# Substitutions in a minibinder against a dodecin domain-containing protein

The target is a dodecin domain-containing protein from Mesorhizobium alhagi.

Target sequence: MRWVHIFAPGRWGAGKQEDLMSVAKNTEITASGSTIEAAIGHGVDRATATLKNIKQVWVKEIVAKVDGGKISEYRVDMKITFVLDDA

Starting binder sequence: SEEEEVEEEMEEKIKKAGPKAAKMLRGALEFFRSILRAGREFGYEVEVISENEILLLPKEEDAEYVTRVFVTIDGDEVTLTARFEPIRRKKNQ

Backbone model:
């Protein structure tokens, strides 16, 4: 999956197969999970349920909550780029 | 390796810490390891600078930035923040 970027979103894929459909928009999602990878996956799944034409996901911040010497939760803030449909 | 040296230093700090601080530092070590794993999972080359500073280097040849990652402890949370730095093709030491 080449559209998930950690922290420093590359211009990867920009201007290749992306067609001329449009204006891209960004929204932010926070998701959590038992691993960083799971938290990102949950955010992507949630975004897919409500947004169309998702192009990129950028991880902006990762927070680990520590409880009793172990991590109880990872919380990931991510920025989702999607393309607007002409309605 | 630098990664192993940093982990050894973190474990030494845990040994010297009081009970509450040791628990937090163990969580921070787990987070440190998770960051390294996740960075590699998503295709970054990972360079460890210290226990609270990591570089994520994109593998794309036309990448414009590297990410310098800072790890901080605040209460019961360990937070990772990032600074994007322009890539310099020729670096003076």
């Amino acid at each position: 999956m080449r559209w998930v970027h950690i922290f420093a979103p590359g211009r990867w894929g920009a201007g290749k197969q992306e067609d001329l459909m449009s204006v891209a928009k960004n929204t932010e999602i926070t998701a959590s999970g038992s691993t960083i990878e799971a938290a990102i996956g949950h955010g992507v799944d949630r975004a897919t349920a409500t947004l169309k034409n998702i192009k990129q996901v950028w991880v902006k911040e990762i927070v680990a909550k520590v409880d009793g010497g172990k991590i109880s939760e990872y919380r990931v803030d991510m920025k989702i780029t999607f393309v607007l449909d002409d309605a | 390796s630098e990664e192993e040296e940093v982990e050894e230093e973190m474990e030494e700090k845990i040994k010297k810490a009081g009970p509450k601080a040791a628990k937090m530092l163990r969580g921070a070590l787990e987070f440190f390891r998770s960051i390294l794993r996740a960075g590699r999972e998503f295709g970054y080359e990972v360079e460890v600078i210290s226990e609270n500073e990591i570089l994520l280097l994109p593998k794309e040849e036309d990448a414009e930035y590297v990410t310098r990652v800072f790890v901080t402890i605040d209460g019961d949370e360990v937070t990772l923040t990032a600074r994007f730095e322009p890539i310099r093709r020729k670096k003076n030491q």

All structures and outcomes here are computed predictions, and none has been confirmed by experiment.

## The binder's helix 2 and sheet

What does F42R+E60T do to the starting binder? Predicted affinity decreases sharply, and the mutant cannot be placed reliably on the target. Binder F42, in helix 2, lies against target V4, I6, E37 and I40, a mostly nonpolar patch that probably suits a charged arginine poorly. Binder E60 is a loop residue without a lasting contact, though its substitution could also contribute.

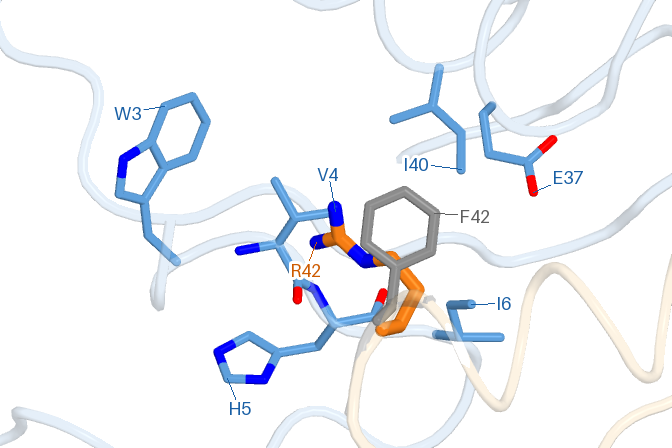
F42R laid onto the earlier pose near target V4, I6, E37 and I40, with the old side chain gray, the new one orange and target residues blue. Here and below, any dashes link polar atoms that lie close in one sampled model; the discussion ignores those that don't recur across predictions.

How does V69I+F84L, in strands 3 and 4, compare? It scores above the starting design and becomes the best design so far. Binder V69 rests on target F7, whereas I69 only grazes it. Binder L84 keeps the phenylalanine's contacts with target A8 and P9 but gives up F7. Both positions stay hydrophobic, and the reduced contact does not explain the gain.

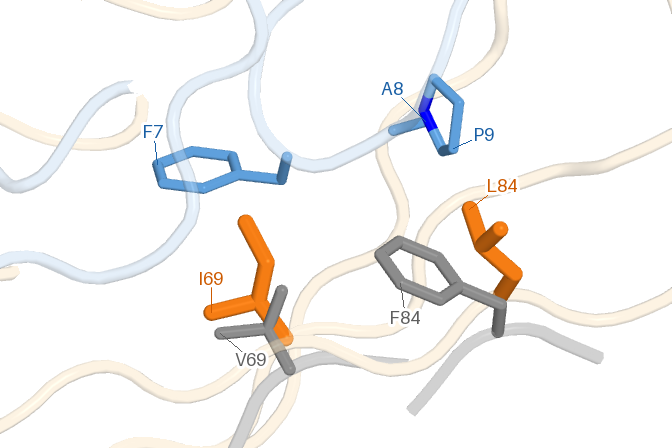
F84L and V69I beside target F7, A8 and P9.

What happens when G27A+P86S is added? Predicted affinity increases greatly, and both substitutions are carried forward. In helix 2, A27 settles against target V66, which glycine hardly reaches. In strand 4, S86 touches target P9 and hydrogen-bonds to the backbone of A8, P9 and G10, where proline has no stable contact.

The binder also shifts, and its V78 replaces its D76 as the backbone partner of target V66. Alanine's preference for helices, serine's hydrogen bonds and the new strand pairing could each help, but their shares cannot be separated.

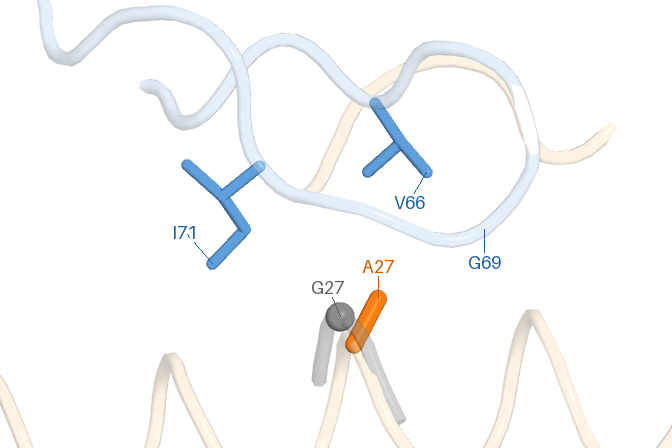
G27A with target V66, G69 and I71.

## The face of helix 2

What comes of I35R+F42N, both in helix 2? The mutant scores far below the best design so far and has no dependable predicted pose. Before the change, binder I35 only brushes target I36, while F42 sits among target M1, I6, F7, E37 and I40. Making both residues polar may remove that packing or disturb the binder's own fold.

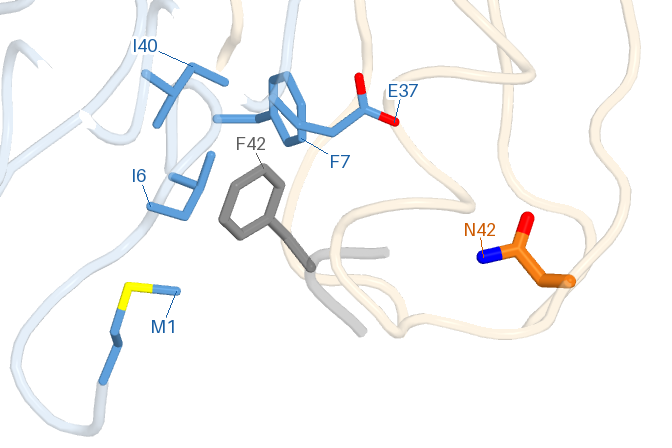
F42N laid onto the earlier pose, with target M1, I6, F7, E37 and I40.

And with a different partner, in K23I+F42N? Again there is a large decrease in predicted affinity. Binder I23 touches target G69 just as lysine does, but N42 leaves the phenylalanine's patch for target R2. The binder shifts, and helix 2 loses contacts with target V66, I71 and I36. Loss of the aromatic ring is the likelier cause, although it is not tested alone.

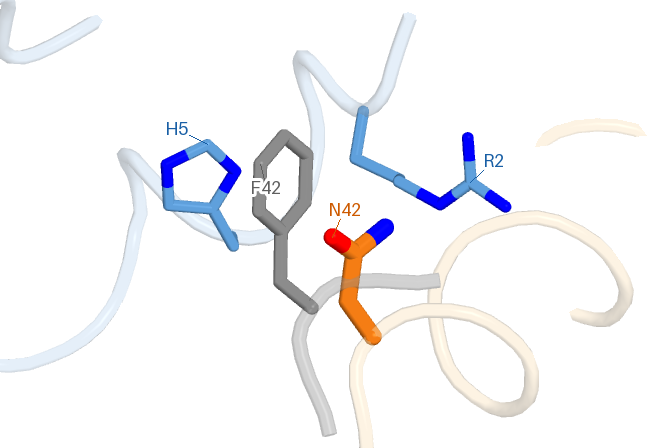
F42N near target R2 and H5, with the old binder laid onto the new pose.

How does the binder respond to S34W+Y44F? It scores far below the best design so far. The small binder S34 fits against target I36 and Y74 and hydrogen-bonds to Y74. Tryptophan instead reaches target I6, F7, I36 and I62 and bonds to E37, in a shifted pose that costs binder A38 its packing. In the binder loop after the helix, F44 lacks the tyrosine's contact with target F7. The bulk of tryptophan plausibly pushes the helix out of place.

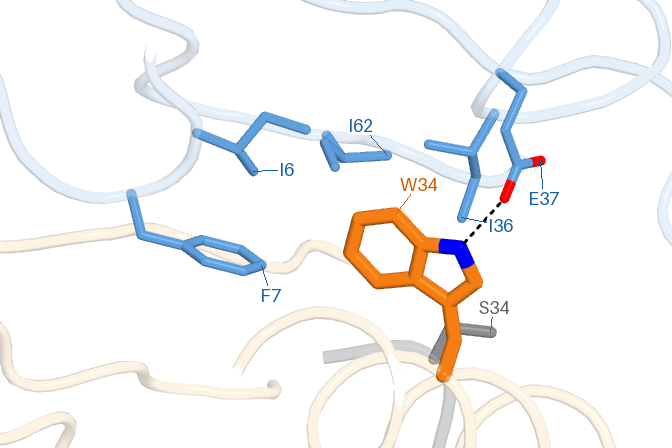
S34W among target I6, F7, I36, E37 and I62, with the old binder laid onto the new pose.

What is the effect of K23M+R37K? Predicted affinity decreases steeply, and no trustworthy pose emerges. In the best design so far, binder K23 lies against target G69, and binder R37 forms a salt bridge with target E37. Methionine removes a positive charge, while lysine preserves one. With no new contacts to inspect, the cause is uncertain.

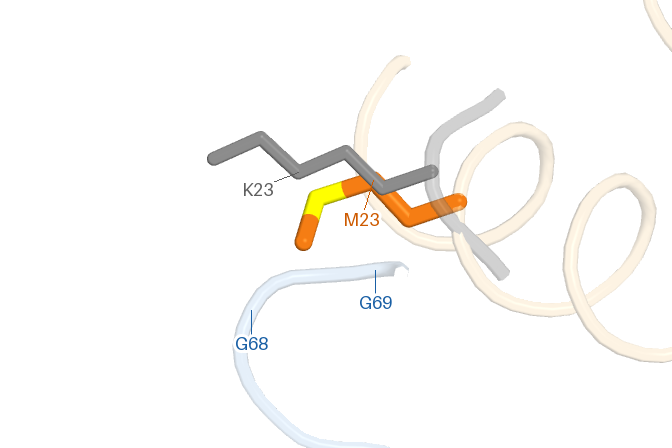
K23M beside target G68 and G69.

Where does K23R+F42A land? It scores far below the best design so far. Binder R23 retains both the charge and the contact with target G69, but A42 only skims target V4 and H5. The pose moves, and binder S34 loses its hold on target I36 and Y74. Alanine is nonpolar, so the result suggests that size matters at position 42 as well as hydrophobicity.

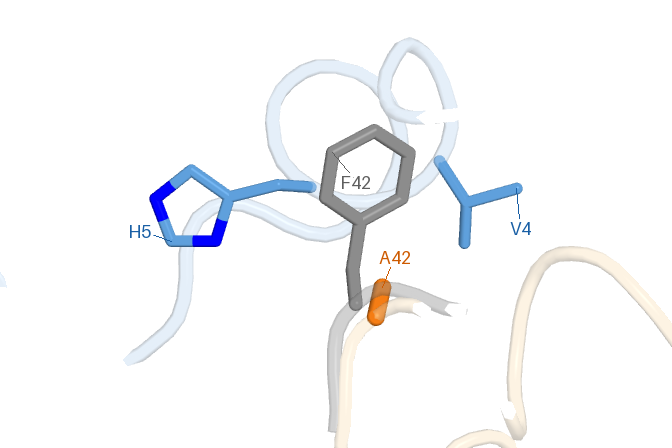
F42A near target V4 and H5, with the old binder laid onto the new pose.

## Around the target's N-terminal loop and the paired strands

Does T79Y+S86L, in strand 4, make a difference? Predicted affinity stays about the same, and the mutant is not kept. Binder Y79 adds target K65 to the threonine's contact with V63. Binder L86 rests on target A8 and P9 without the serine's hydrogen bonds. Either those bonds matter little or the added packing offsets their loss.

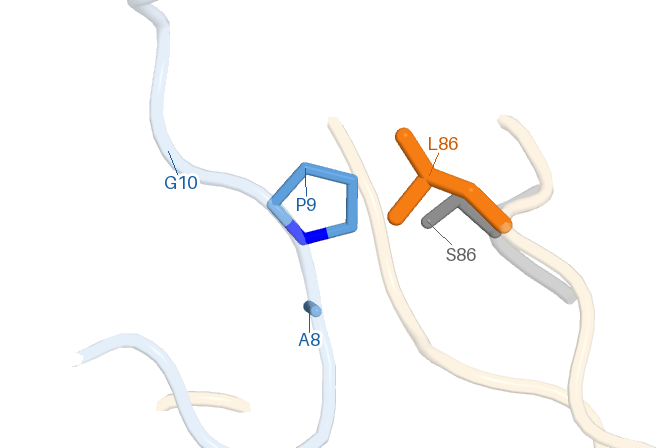
S86L with target A8, P9 and G10.

What about R37K+L56F? It scores level with the best design so far, which stays in place. Binder K37 maintains the salt bridge to target E37, and F56, in strand 2, meets target F7 as leucine does. Since lysine is tolerated here, K23M becomes the likelier source of the loss in K23M+R37K.

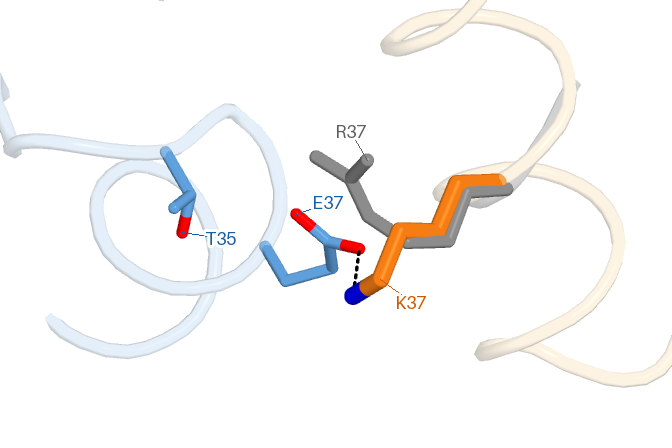
R37K beside target T35 and E37.

How does V78N+S86K, both in strand 4, fare? Predicted affinity increases, making this the best design so far. Binder N78 keeps the backbone hydrogen bond with target V66 and now packs against that residue too. Binder K86 still touches target P9 but lacks the serine's hydrogen bonds, and elsewhere binder F31 gains contact with target I71. The added packing may account for the gain, though neither substitution can be credited alone.

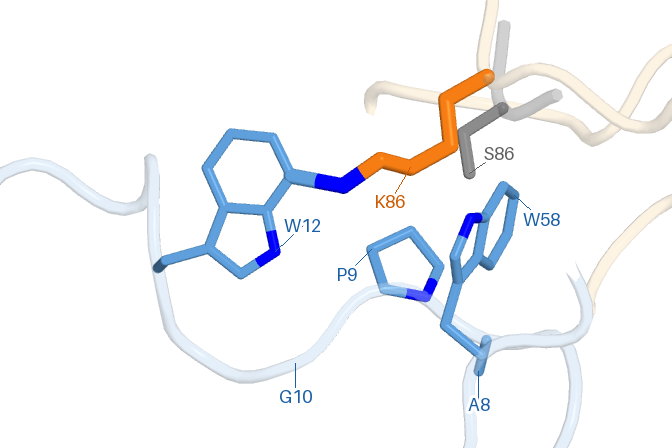
S86K with target A8, P9, G10, W12 and W58.

On this new background, what does E30A+T67S do? The mutant scores about the same and is set aside. In helix 2, A30 keeps only a trace of the glutamate's contact with target I71. In strand 3, S67 preserves the threonine's hydrogen bond to the backbone of target F7, while leaning on A8 instead of W58. Neither the long glutamate nor the threonine's methyl group seems essential.

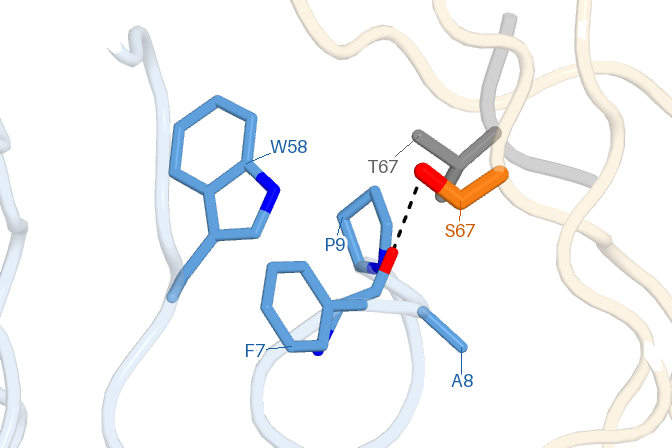
T67S among target F7, A8, P9 and W58.

What follows from Y44F+L84N? Predicted affinity is essentially unchanged, and neither substitution is kept. Binder F44 loses the tyrosine's hydrogen bonds to the backbone of target F7 and A8 and lies against G10 and W12 instead. In the current pose, binder L84 touches target F7 and the strand from V59 to I62. Its replacement, N84, contacts target W58 and K60, retains the backbone pairing with K60 and bonds to the backbone of V59. The new contacts may compensate for the old.

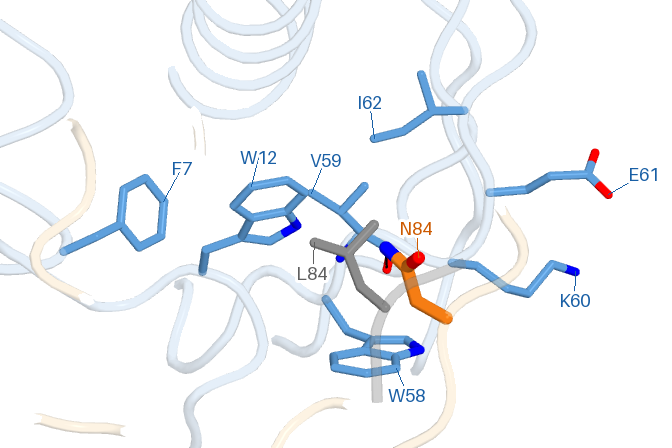
L84N with target F7, W12 and the strand from W58 to I62.

## Helix 2 beside target G69 and I71

Does E30L+L56Y move the prediction? It scores on a par with the best design so far and is not adopted. Binder L30 makes only glancing contact around target I71, and binder F31 loses its contact there. Binder Y56 lies on target F7, as leucine and phenylalanine do, so that position appears to accept various large side chains.

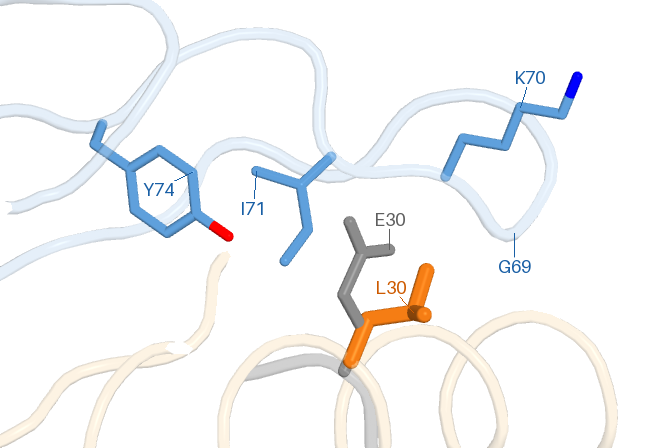
E30L near target G69, K70, I71 and Y74.

And E30I+R37K? Predicted affinity holds steady, leaving the best design so far unchanged. Binder I30 meets target I71 as glutamate does, which suggests that this contact needs no charge. Binder K37 again stands in for arginine in the salt bridge with target E37.

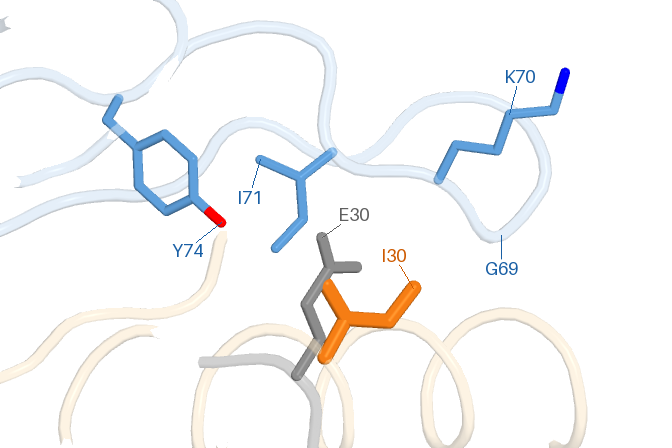
E30I near target G69, K70, I71 and Y74.

How does A27N+T81L turn out? It scores about level and is not carried forward. Binder N27 exchanges the alanine's contact with target V66 for one with I71 and a hydrogen bond to the backbone of G69. Meanwhile, binder K23, M24 and F31 lose contacts nearby, so gains and losses may cancel. In strand 4, L81 touches target E61 just as threonine does.

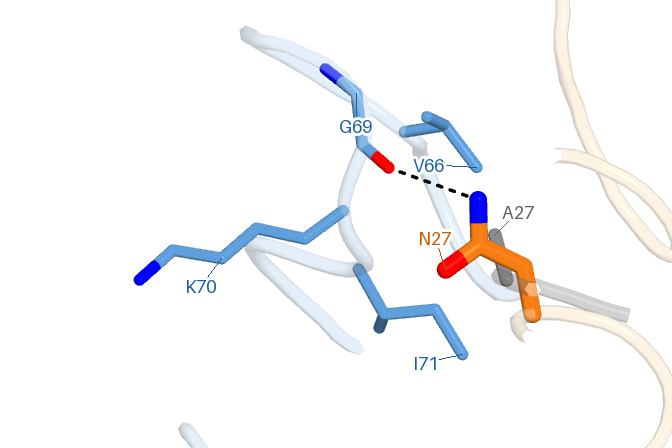
A27N with target V66, G69, K70 and I71.

## Strand 4, helix 2 and positions outside the interface

What does L84D+E85R do in strand 4? Predicted affinity decreases, and the mutant is dropped. Binder D84 hydrogen-bonds to target W58 and still touches K60, but loses the backbone pairing with K60 and the packing on F7, V59, E61 and I62. Binder position 85 has little contact before or after. The similarly sized asparagine is tolerated at 84, so a negative charge near target E61 may be the problem, although E85R could contribute.

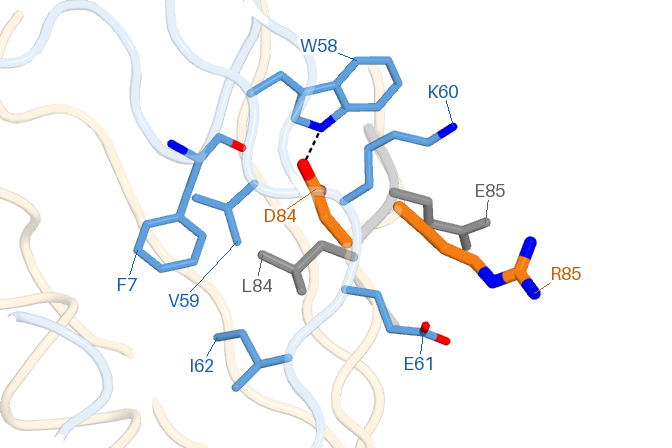
L84D and E85R with target F7 and the strand from W58 to I62.

Back in helix 2, what is the result of A27S+E30L? There is no clear change in predicted affinity, and the pair is not kept. Binder S27 stays against target V66 and adds hydrogen bonds to the backbone of G69 and K70. Binder L30 scarcely reaches target I71, and binder F31 loses that contact. The new bonds may merely balance the looser packing and the cost of taking a hydroxyl out of water.

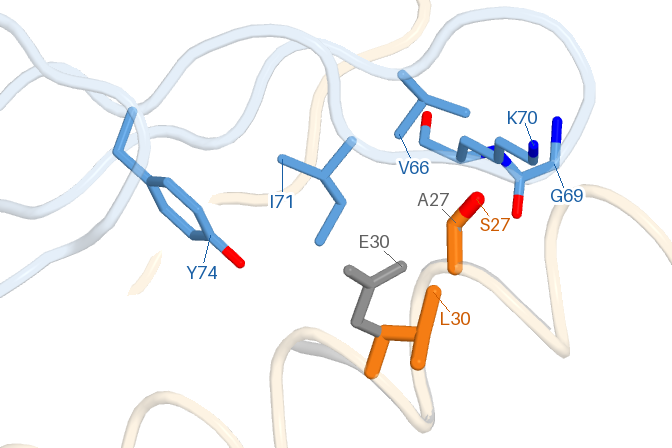
A27S and E30L with target V66, G69, K70, I71 and Y74.

What happens with R68D+G75D? The mutant scores about the same as the best design so far, which is retained. Binder positions 68, in strand 3, and 75, in a loop, have no persistent target contact before or after. The added negative charge probably lies too far from the interface to matter.

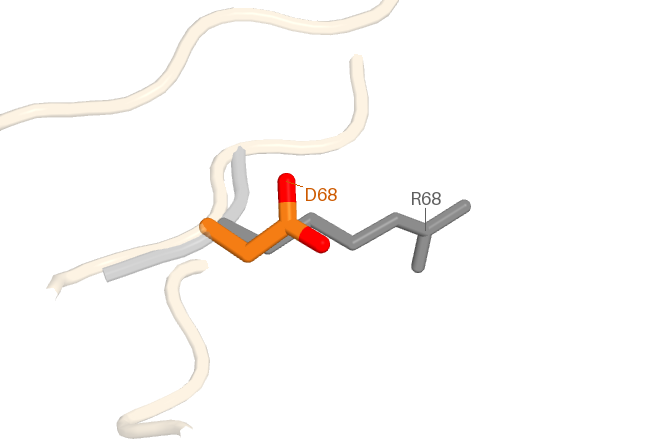
R68D, with no target residue close enough to be drawn.

## The whole interface

The best design overall carries G27A+V69I+V78N+F84L+P86K, with position 86 passing through serine on the way. Its predicted affinity is far above that of the starting design, and its interface is modelled with confidence.

Final binder sequence: SEEEEVEEEMEEKIKKAGPKAAKMLRAALEFFRSILRAGREFGYEVEVISENEILLLPKEEDAEYVTRIFVTIDGDENTLTARLEKIRRKKNQ

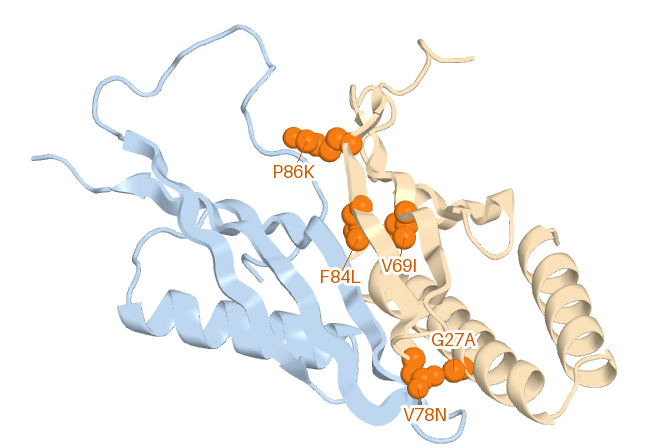
The final complex, with the target pale blue, the binder pale orange and side chains that differ from the start as orange spheres.

What does this target want from a binder? The predictions favor a strand that pairs with the target's backbone from K60 to V66, here through binder positions 78, 80, 82 and 84. Asparagine suits 78, and leucine or asparagine suits 84. Binder positions 44, 56 and 67 gather around target F7, with leucine or an aromatic residue at 56 and threonine or serine at 67.

Along helix 2, the predictions favor phenylalanine at 42 against target I6, F7 and I40, a small serine at 34 beside target Y74, and a positive charge at 37 opposite target E37. Alanine at 27 fits against target V66, with serine and asparagine scoring similarly. Lysine is the safest choice at 23, although the evidence is indirect. Binder positions 30 and 86 accept varied side chains, and extra hydrogen bonds do not reliably raise predicted affinity.

The changes to avoid, as far as paired substitutions can show, are a small or polar residue at binder position 42, a bulky one at 34, aspartate at 84 and possibly methionine at 23.